# Exploring a minibinder's interface with nascent polypeptide-associated complex protein

The target is the nascent polypeptide-associated complex protein from the TACK group, or possibly one domain of it.

Target sequence: MMFRGNRQFRRMFDKMGLNMNQLDDVEEVIIKTASKDIIVKKPTVAEIQAQDSTIYQVVAEDIEEIEKEVKKFNEEDVMLVAQQAGVSKEEAEKALEEAEGDLARAILMLTT

Starting minibinder: SLKEELEKILAEVQEEFYAIITKVVLIFFKIQKVEEELEEKGEDNKELQAEKEKLNKELMEKLEEAEKLHEEIKKLKAEIAAQ

Structure prediction before any mutation:
Amino acid sequence: MMFRGNRQFRRMFDKMGLNMNQLDDVEEVIIKTASKDIIVKKPTVAEIQAQDSTIYQVVAEDIEEIEKEVKKFNEEDVMLVAQQAGVSKEEAEKALEEAEGDLARAILMLTT
Amino acid sequence: SLKEELEKILAEVQEEFYAIITKVVLIFFKIQKVEEELEEKGEDNKELQAEKEKLNKELMEKLEEAEKLHEEIKKLKAEIAAQ
């Protein structure tokens, strides 16, 4: 059985409780997560309206991922390093970032 | 319980349904692109006409699969509501 055009497609979608809209001229889609941003340039996007939800299908050919800085230490670590090394919280935080959360390494960096 | 088992099955069928819908929409866009190429290169281009026919067949097959899953979802929801 051959599919015959746009009308049959829309009828079958309607039967399933779905409505599809193509979004024209989409410049980018940005997906922001806690650890990274995903940037999709000039994607093909369909909006699919279901009974109780809306789905966006993004067909991606040009994707850029930008890693967010995930801290491997907390405020208590910063305060400990600052106290032990005799430096400001700002200086302790920078050392902890460079030491990737290793408190002993951060203290050594600040005291030697 | 039976209700909890039915709800797990429903979630699995719903996931499959939307995965197939994703494929259907992708194929629909591919067909549009082939139709644009036919308009540019001529409707008598045999390679593009063959590609269009292949994609239309694939689209219909996936739509039929989606319809079956949709009917199964309706039945599962009705059975869960009866519990």

Every structure and every effect on binding described here is a computational prediction, not a measurement.

## Variant 1

Val24Phe enlarges a residue in the binder's first helix that rests against target Phe9 and Phe13, while His70Ile alters a second-helix contact with target Met16. With these substitutions, predicted affinity falls sharply.

No reliable bound arrangement emerges. Crowding at position 24 is one possible cause, but either change could be responsible. The starting sequence remains the working design.

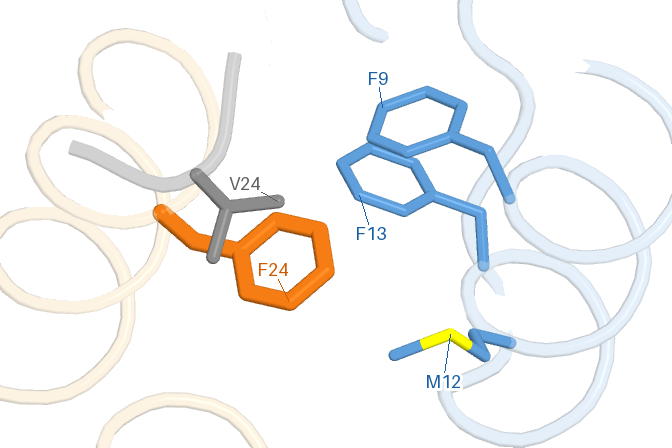
Val24Phe near target Phe9, Met12 and Phe13, with the old side chain gray, the new one orange and target residues blue. In every panel, a dashed line is a polar contact in that particular model; the description keeps to bonds found in a majority of the models.

## Variant 2

Ile21Gly removes a side chain lying on target Phe13 and Leu18, and Ala66Val adds bulk against target Met16. Relative to the working design, the pair is predicted to be highly detrimental to binding.

The binder cannot be placed with confidence. Glycine may both leave a hydrophobic gap and loosen the helix, though valine could contribute too. Neither is kept.

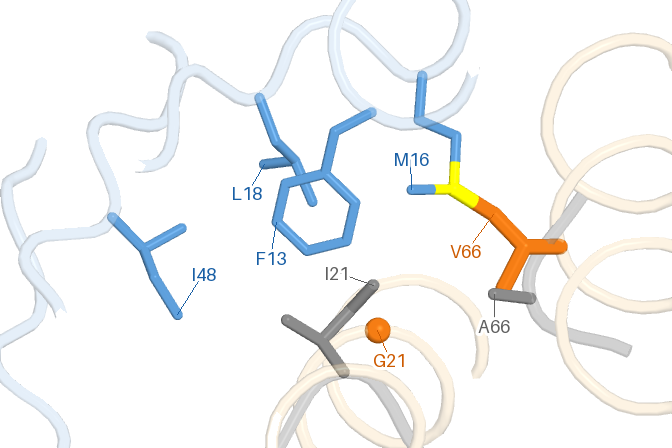
Ile21Gly and Ala66Val beside target Phe13, Met16, Leu18 and Ile48.

## Variant 3

Thr22Phe comes with Leu59Met. The threonine touches target Gln57 and makes a backbone hydrogen bond to it, while the leucine meets target Phe3 and Phe9. Computed affinity after these substitutions is improved.

Phe22 keeps the Gln57 interactions and also reaches target Ile48 and Ile55, although binder Val25 loses Ile48. Met59 touches only target Phe9. Covering the strand isoleucines with a nonpolar ring plausibly helps, but the credit cannot be divided. Both substitutions enter the working design.

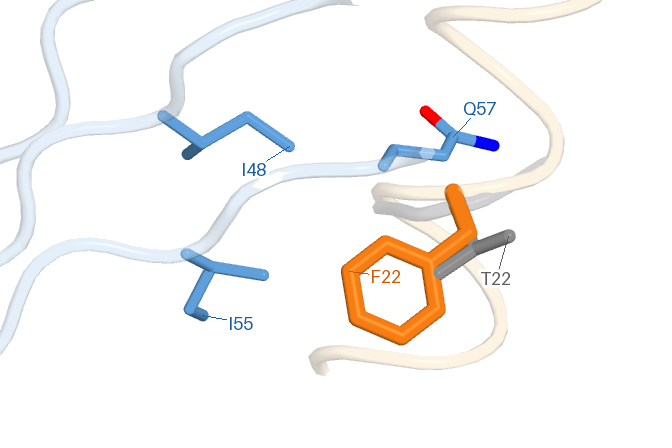
Thr22Phe beside target Ile48, Ile55 and Gln57.

## Variant 4

Tyr18Leu replaces a ring resting on target Ala50 and Ile55, and Ala66Arg changes the alanine beside target Met16. Bearing both, the binder is expected to bind far less strongly.

No dependable complex is found. Losing aromatic surface could be costly, as could putting a long, charged side chain against methionine. The pair is dropped.

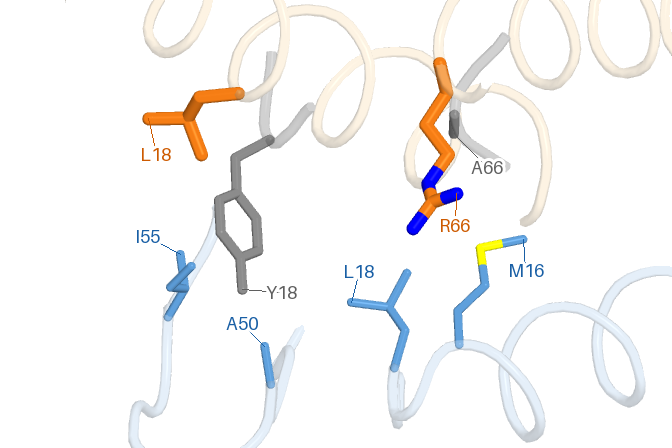
Tyr18Leu and Ala66Arg with target Met16, Leu18, Ala50 and Ile55.

## Variant 5

Phe22His changes the ring covering target Ile48, Ile55 and Gln57, while Ala66Asp puts a charge where alanine meets target Met16. The model says this greatly weakens the interface.

His22 adds a hydrogen bond to target Gln57 but leaves both isoleucines, and Asp66 still lies against target Met16. The new bond probably cannot repay the lost nonpolar contact and the cost of shielding a carboxylate from water. The working design stands.

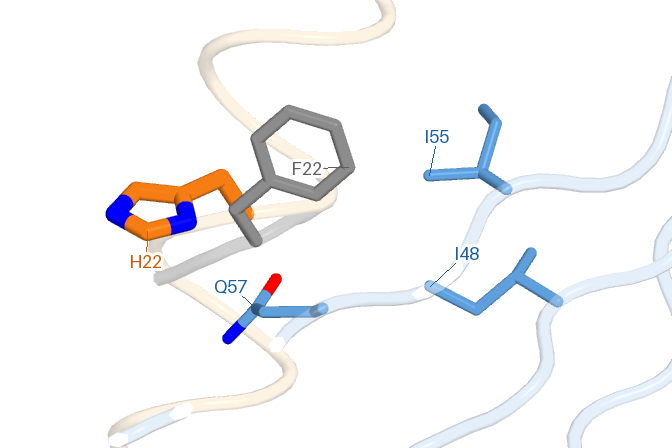
Phe22His near target Ile48, Ile55 and Gln57.

## Variant 6

Val24Phe is now paired with Val25Ala. Val24 touches target Phe9 and Phe13, and Val25 touches target Phe13 and Gln57. With this shift of bulk, modelled affinity drops steeply.

Phe24 additionally reaches target Met20, whereas Ala25 only grazes the target. On the second helix, Met60 loses target Met12 and Glu67 loses target Met16, suggesting that the large ring changes how the binder sits. Both valines stay.

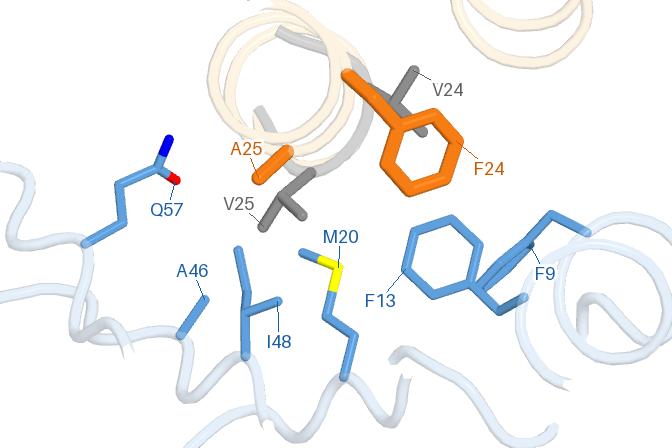
Val25Ala and Val24Phe among target Phe9, Phe13, Met20, Ile48 and Gln57.

## Variant 7

Phe28Ala removes a ring lying against target Phe9 and Met20, and Met59Leu restores leucine where methionine touches target Phe9. The combination is predicted to be detrimental to binding.

Ala28 meets target Phe3 and Phe9 but no longer Met20, and Leu59 meets target Met2 and Phe9. New contacts with the target's N-terminus seem a poor exchange for the ring, although the reversion may also cost something. Neither is carried forward.

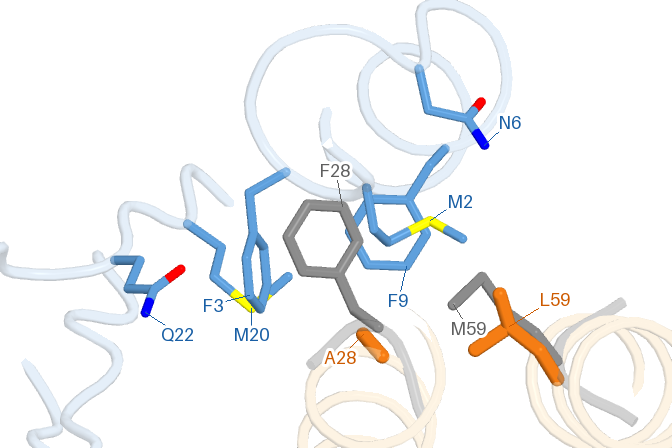
Phe28Ala and Met59Leu with target Met2, Phe3, Phe9 and Met20.

## Variant 8

Phe28Ile alters the same contact with target Phe9 and Met20, while Ala66Leu enlarges the residue facing target Met16. Predicted affinity afterwards is greatly reduced.

Both new side chains keep those partners, but the packing shifts elsewhere. Binder Phe22 loses target Ile48 and Ile55, and binder Ile21 trades target Phe13 for Ile48. Even hydrophobic replacements may disturb the fit if their shape differs. The working design is unchanged.

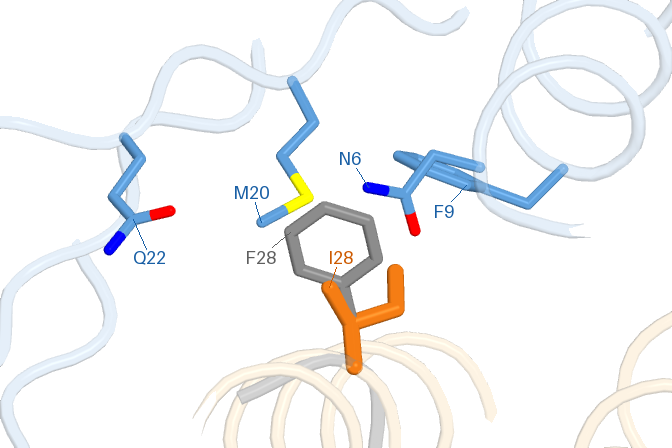
Phe28Ile beside target Asn6, Phe9, Met20 and Gln22.

## Variant 9

Val24Phe, at the contact with target Phe9 and Phe13, joins Phe29Tyr, which adds a hydroxyl to a ring on target Gln22, Thr44 and Ala46. Carrying both, the binder is predicted to bind much more weakly.

Tyr29 keeps its partners and hydrogen-bonds to the backbone of target Val45. Phe24 again reaches target Met20, while binder Met60 again loses target Met12. Three large setbacks now share Val24Phe, which suggests that the ring is too big here. The pair is discarded.

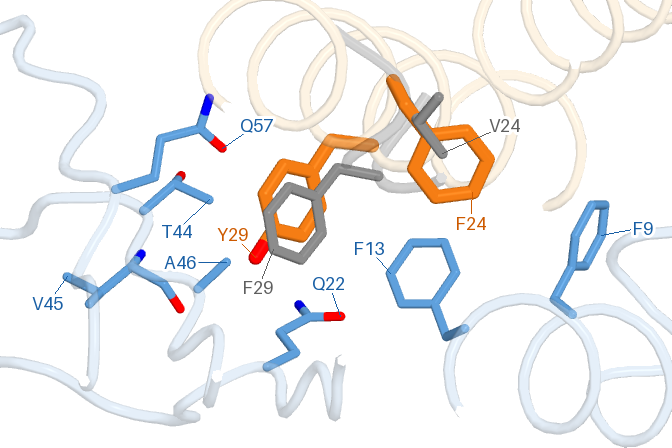
Phe29Tyr and Val24Phe with target Phe9, Phe13, Gln22, Thr44, Val45 and Ala46.

## Variant 10

Ile21Lys replaces the isoleucine on target Phe13 and Leu18, and Glu64Met changes a residue with no lasting target contact. According to the model, the interface is severely weakened.

There is no trustworthy complex to inspect. Lysine is the likelier cause, since its charge would face a hydrophobic patch. Neither substitution is retained.

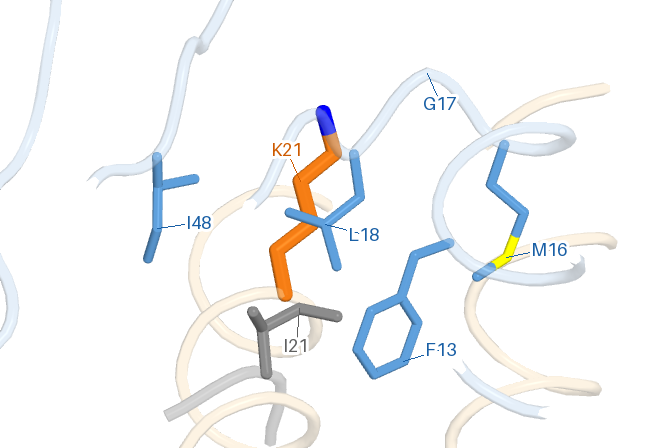
Ile21Lys near target Phe13, Met16, Leu18 and Ile48.

## Variant 11

Phe17His makes the ring on target Met16 and Leu18 more polar, and Met60Leu shortens a side chain touching target Met12. With the two together, computed affinity falls a long way.

Both new residues merely brush the target. Binder Ile21 picks up target Met16, but binder Phe22 loses target Ile48 and Ile55. Thinner hydrophobic packing is a likely explanation, and the working design stays.

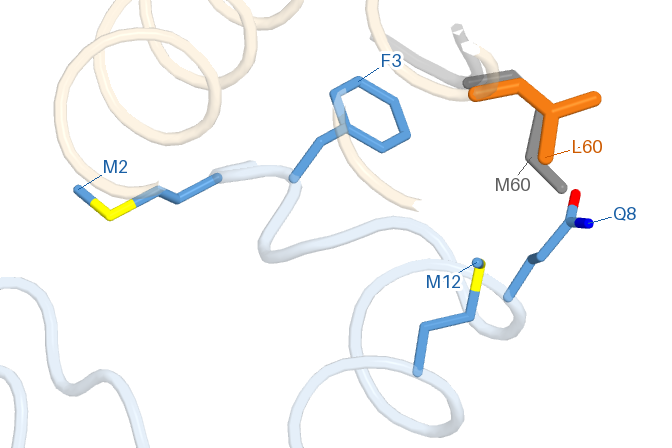
Met60Leu with target Met2, Phe3, Gln8 and Met12.

## Variant 12

Asn56Ser changes a residue with no steady target partner in the working design, and Glu67Ile changes one touching target Met16. The pair is predicted to be roughly neutral for binding.

Ser56 touches target Phe3, and Ile67 stays on target Met16, joined by binder Ile21. The added contacts bring no clear benefit, perhaps because the two altered positions are peripheral. Neither change is adopted.

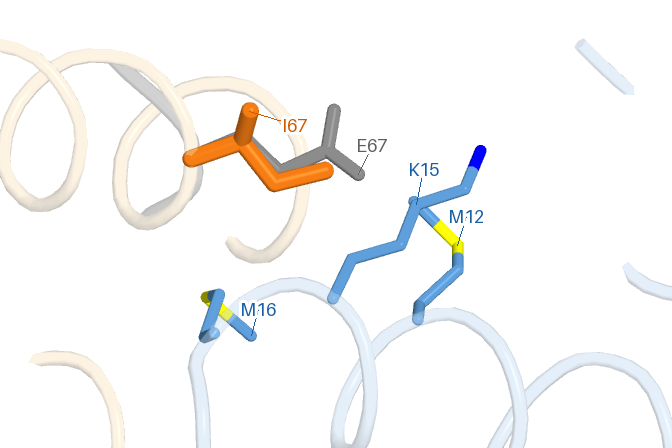
Glu67Ile beside target Met12, Lys15 and Met16.

## Variant 13

Met59Leu, at the contact with target Phe9, is combined with His70Phe, at the contact with target Met16. Expected affinity after the exchange is reduced.

Leu59 touches target Phe3 as well as Phe9, and Phe70 keeps target Met16, so the contacts do not explain the loss. Both reversions to leucine fare worse, hinting that methionine suits position 59, though neither is tested alone. The pair is set aside.

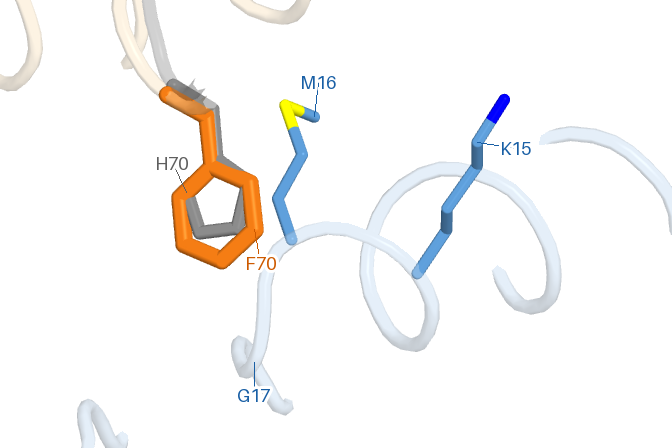
His70Phe near target Lys15, Met16 and Gly17.

## Variant 14

Phe22Tyr adds a hydroxyl to the ring on target Ile48, Ile55 and Gln57, and His70Asn shrinks a neighbor of target Met16. With both in place, the binder is modelled as binding less strongly.

Asn70 still meets target Met16. Tyr22 holds on to target Gln57 but loses the isoleucines, possibly because its hydroxyl prefers water to their nonpolar surface. Neither is kept.

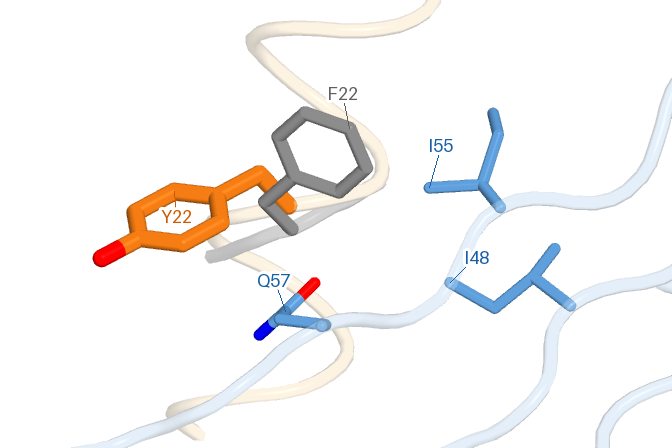
Phe22Tyr beside target Ile48, Ile55 and Gln57.

## Variant 15

Phe22Tyr now accompanies Phe29Tyr. Phe22 covers target Ile48, Ile55 and Gln57, and Phe29 covers target Gln22, Thr44 and Ala46. The model indicates a weaker interface.

Tyr29 adds target Met20, this time without the bond to target Val45. Tyr22 again leaves both isoleucines, as histidine does, supporting the inference that this site prefers a wholly nonpolar ring. Both phenylalanines remain.

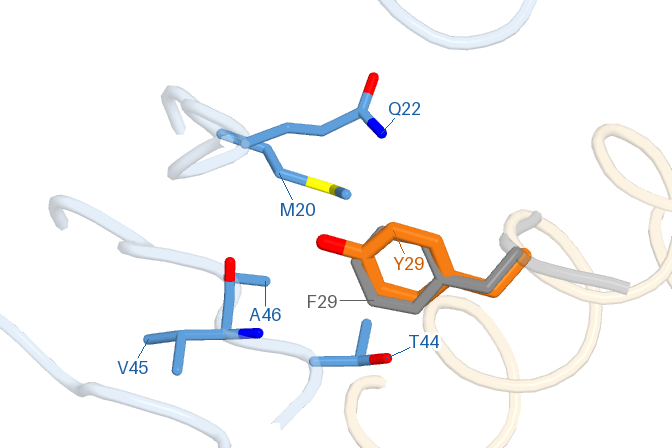
Phe29Tyr with target Met20, Gln22, Thr44, Val45 and Ala46.

## Variant 16

Tyr18Trp enlarges the ring on target Ala50 and Ile55, while Val24Ala trims the side chain against target Phe9 and Phe13. With these substitutions, predicted affinity rises.

Trp18 keeps the tyrosine's partners and extends to target Leu18 and Ile48. Ala24 only skims target Phe9. Binder Ile21, Ile31 and Met59 gain target Met16, Phe3 and Gly5 respectively, while binder Met60 and Glu67 lose target Met12 and Met16. The broad indole may bridge neighboring hydrophobic patches as alanine lets the helices settle, though their effects are not separated. Both join the working design.

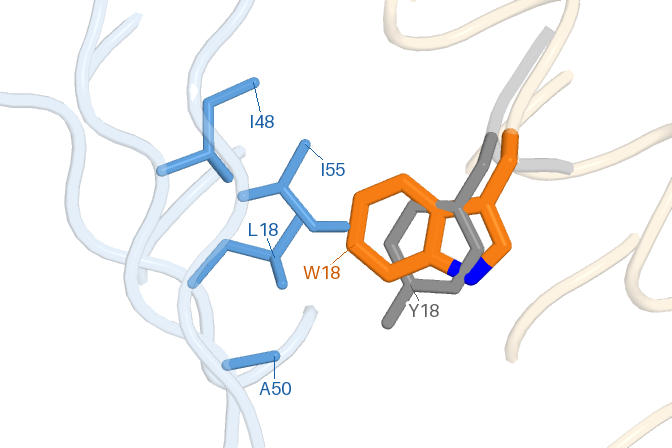
Tyr18Trp among target Leu18, Ile48, Ala50 and Ile55.

## Variant 17

Leu26Tyr alters a contact with target Val59, and Phe28Leu replaces a ring now touching target Phe3, Asn6, Phe9 and Met20. Relative to the working design, the pair is expected to be about neutral for binding.

Tyr26 stays on target Val59. Leu28 keeps all but target Phe3, which also parts from binder Ile31 and Glu35. Leucine apparently supplies enough hydrophobic bulk, unless tyrosine offsets a loss. The working design is left as it is.

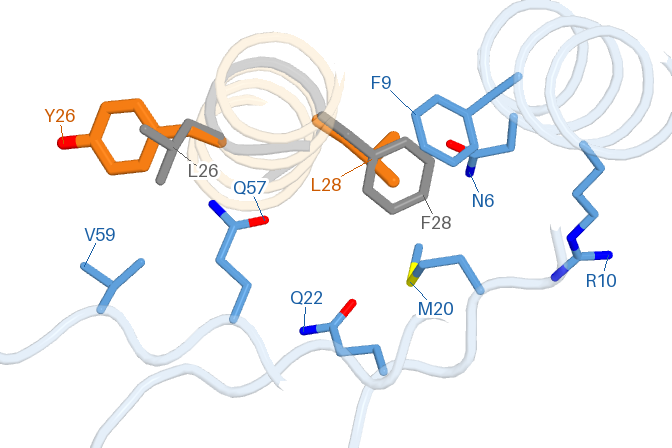
Phe28Leu and Leu26Tyr with target Asn6, Phe9, Met20 and Val59.

## Variant 18

Phe17Ser removes the ring on target Met16 and Leu18, and Leu63Ile reshapes a side chain against target Phe9, Met12 and Phe13. Modelled affinity afterwards is much reduced.

Ser17 makes no lasting contact, Ile63 exchanges target Phe13 for Gln8, and binder Trp18 loses target Ala50. As with histidine, a polar residue at position 17 probably leaves hydrophobic surface uncovered, and isoleucine may add to the cost. Both are dropped.

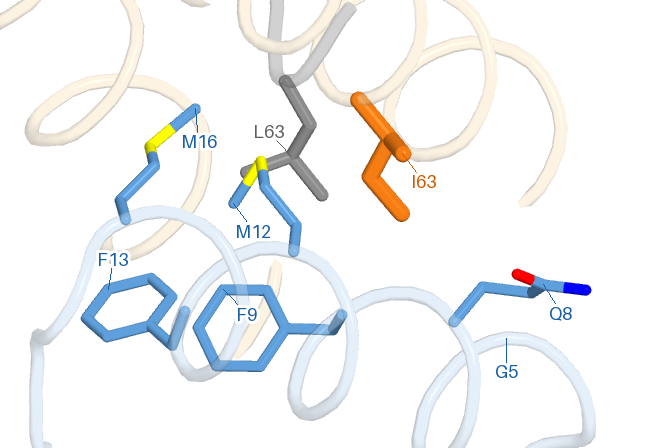
Leu63Ile beside target Gln8, Phe9, Met12 and Phe13.

## Variant 19

Met59Arg brings a charge to the contact with target Phe3, Gly5 and Phe9, alongside Leu63Ile at target Phe9, Met12 and Phe13. Bearing this pair, the binder is predicted to bind far less strongly.

Arg59 retains only target Phe9, and binder Phe28, Ile31 and Glu35 all lose target Phe3, so the charge may displace the target's N-terminal segment. Ile63 keeps the leucine's partners, but it features in two large setbacks, and its branching near the backbone may suit this helix poorly. Neither is adopted.

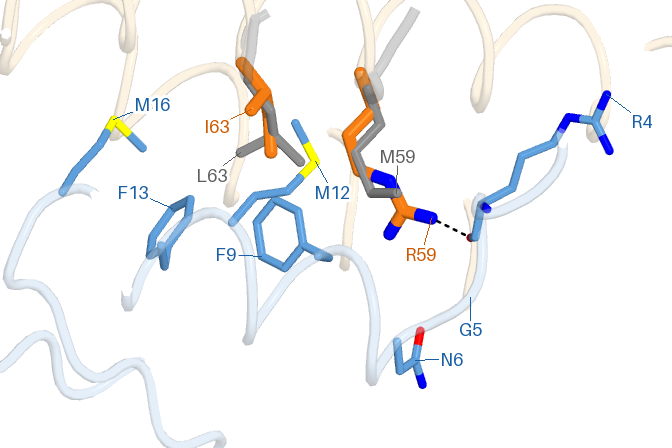
Leu63Ile and Met59Arg with target Gly5, Phe9, Met12 and Phe13.

## The resulting design and what the target wants

The best design is variant 16, which carries Tyr18Trp, Thr22Phe, Val24Ala and Leu59Met. Its interface is confidently modelled, and its predicted binding is far better than that of the starting design.

Final sequence: SLKEELEKILAEVQEEFWAIIFKAVLIFFKIQKVEEELEEKGEDNKELQAEKEKLNKEMMEKLEEAEKLHEEIKKLKAEIAAQ

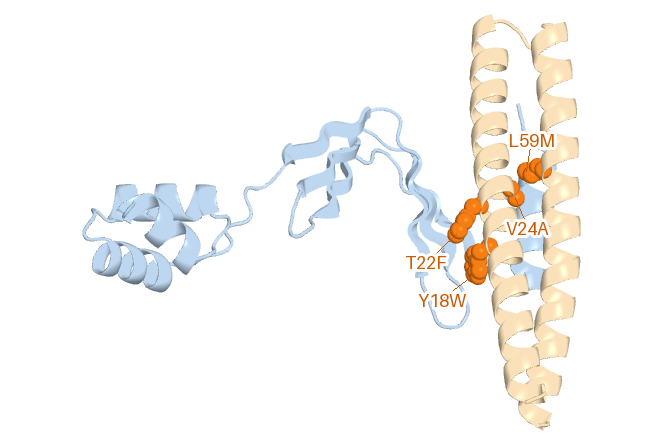
The whole final complex, with the target pale blue, the binder pale orange and side chains that differ from the start as orange spheres.

The predictions favor a closely fitted hydrophobic face spanning the target's helix and strands, although paired substitutions make each positional preference an inference. On the binder's first helix, they favor Phe17 and Ile21 against target Met16 and Leu18, with the large aromatics Trp18 and Phe22 over target Ile48 and Ile55. Val25 and a sizeable nonpolar residue at 28, phenylalanine or perhaps leucine, cover target Met20. Phe29 lies on the strands, and Gln32, never varied, hydrogen-bonds to target Gln22.

On the second helix, they favor flexible Met59 near target Phe3 and Phe9, and Leu63 against target Phe9, Met12 and Phe13. Binder positions 24 and 66 appear best kept small, while 26, 56 and 67 seem more tolerant.

The predictions disfavor polar groups at binder positions 17 and 22, glycine at 21, charges at 21, 59 and 66, a ring at 24, and isoleucine at 63. They also give no reason to trade well-fitted nonpolar packing for an extra hydrogen bond.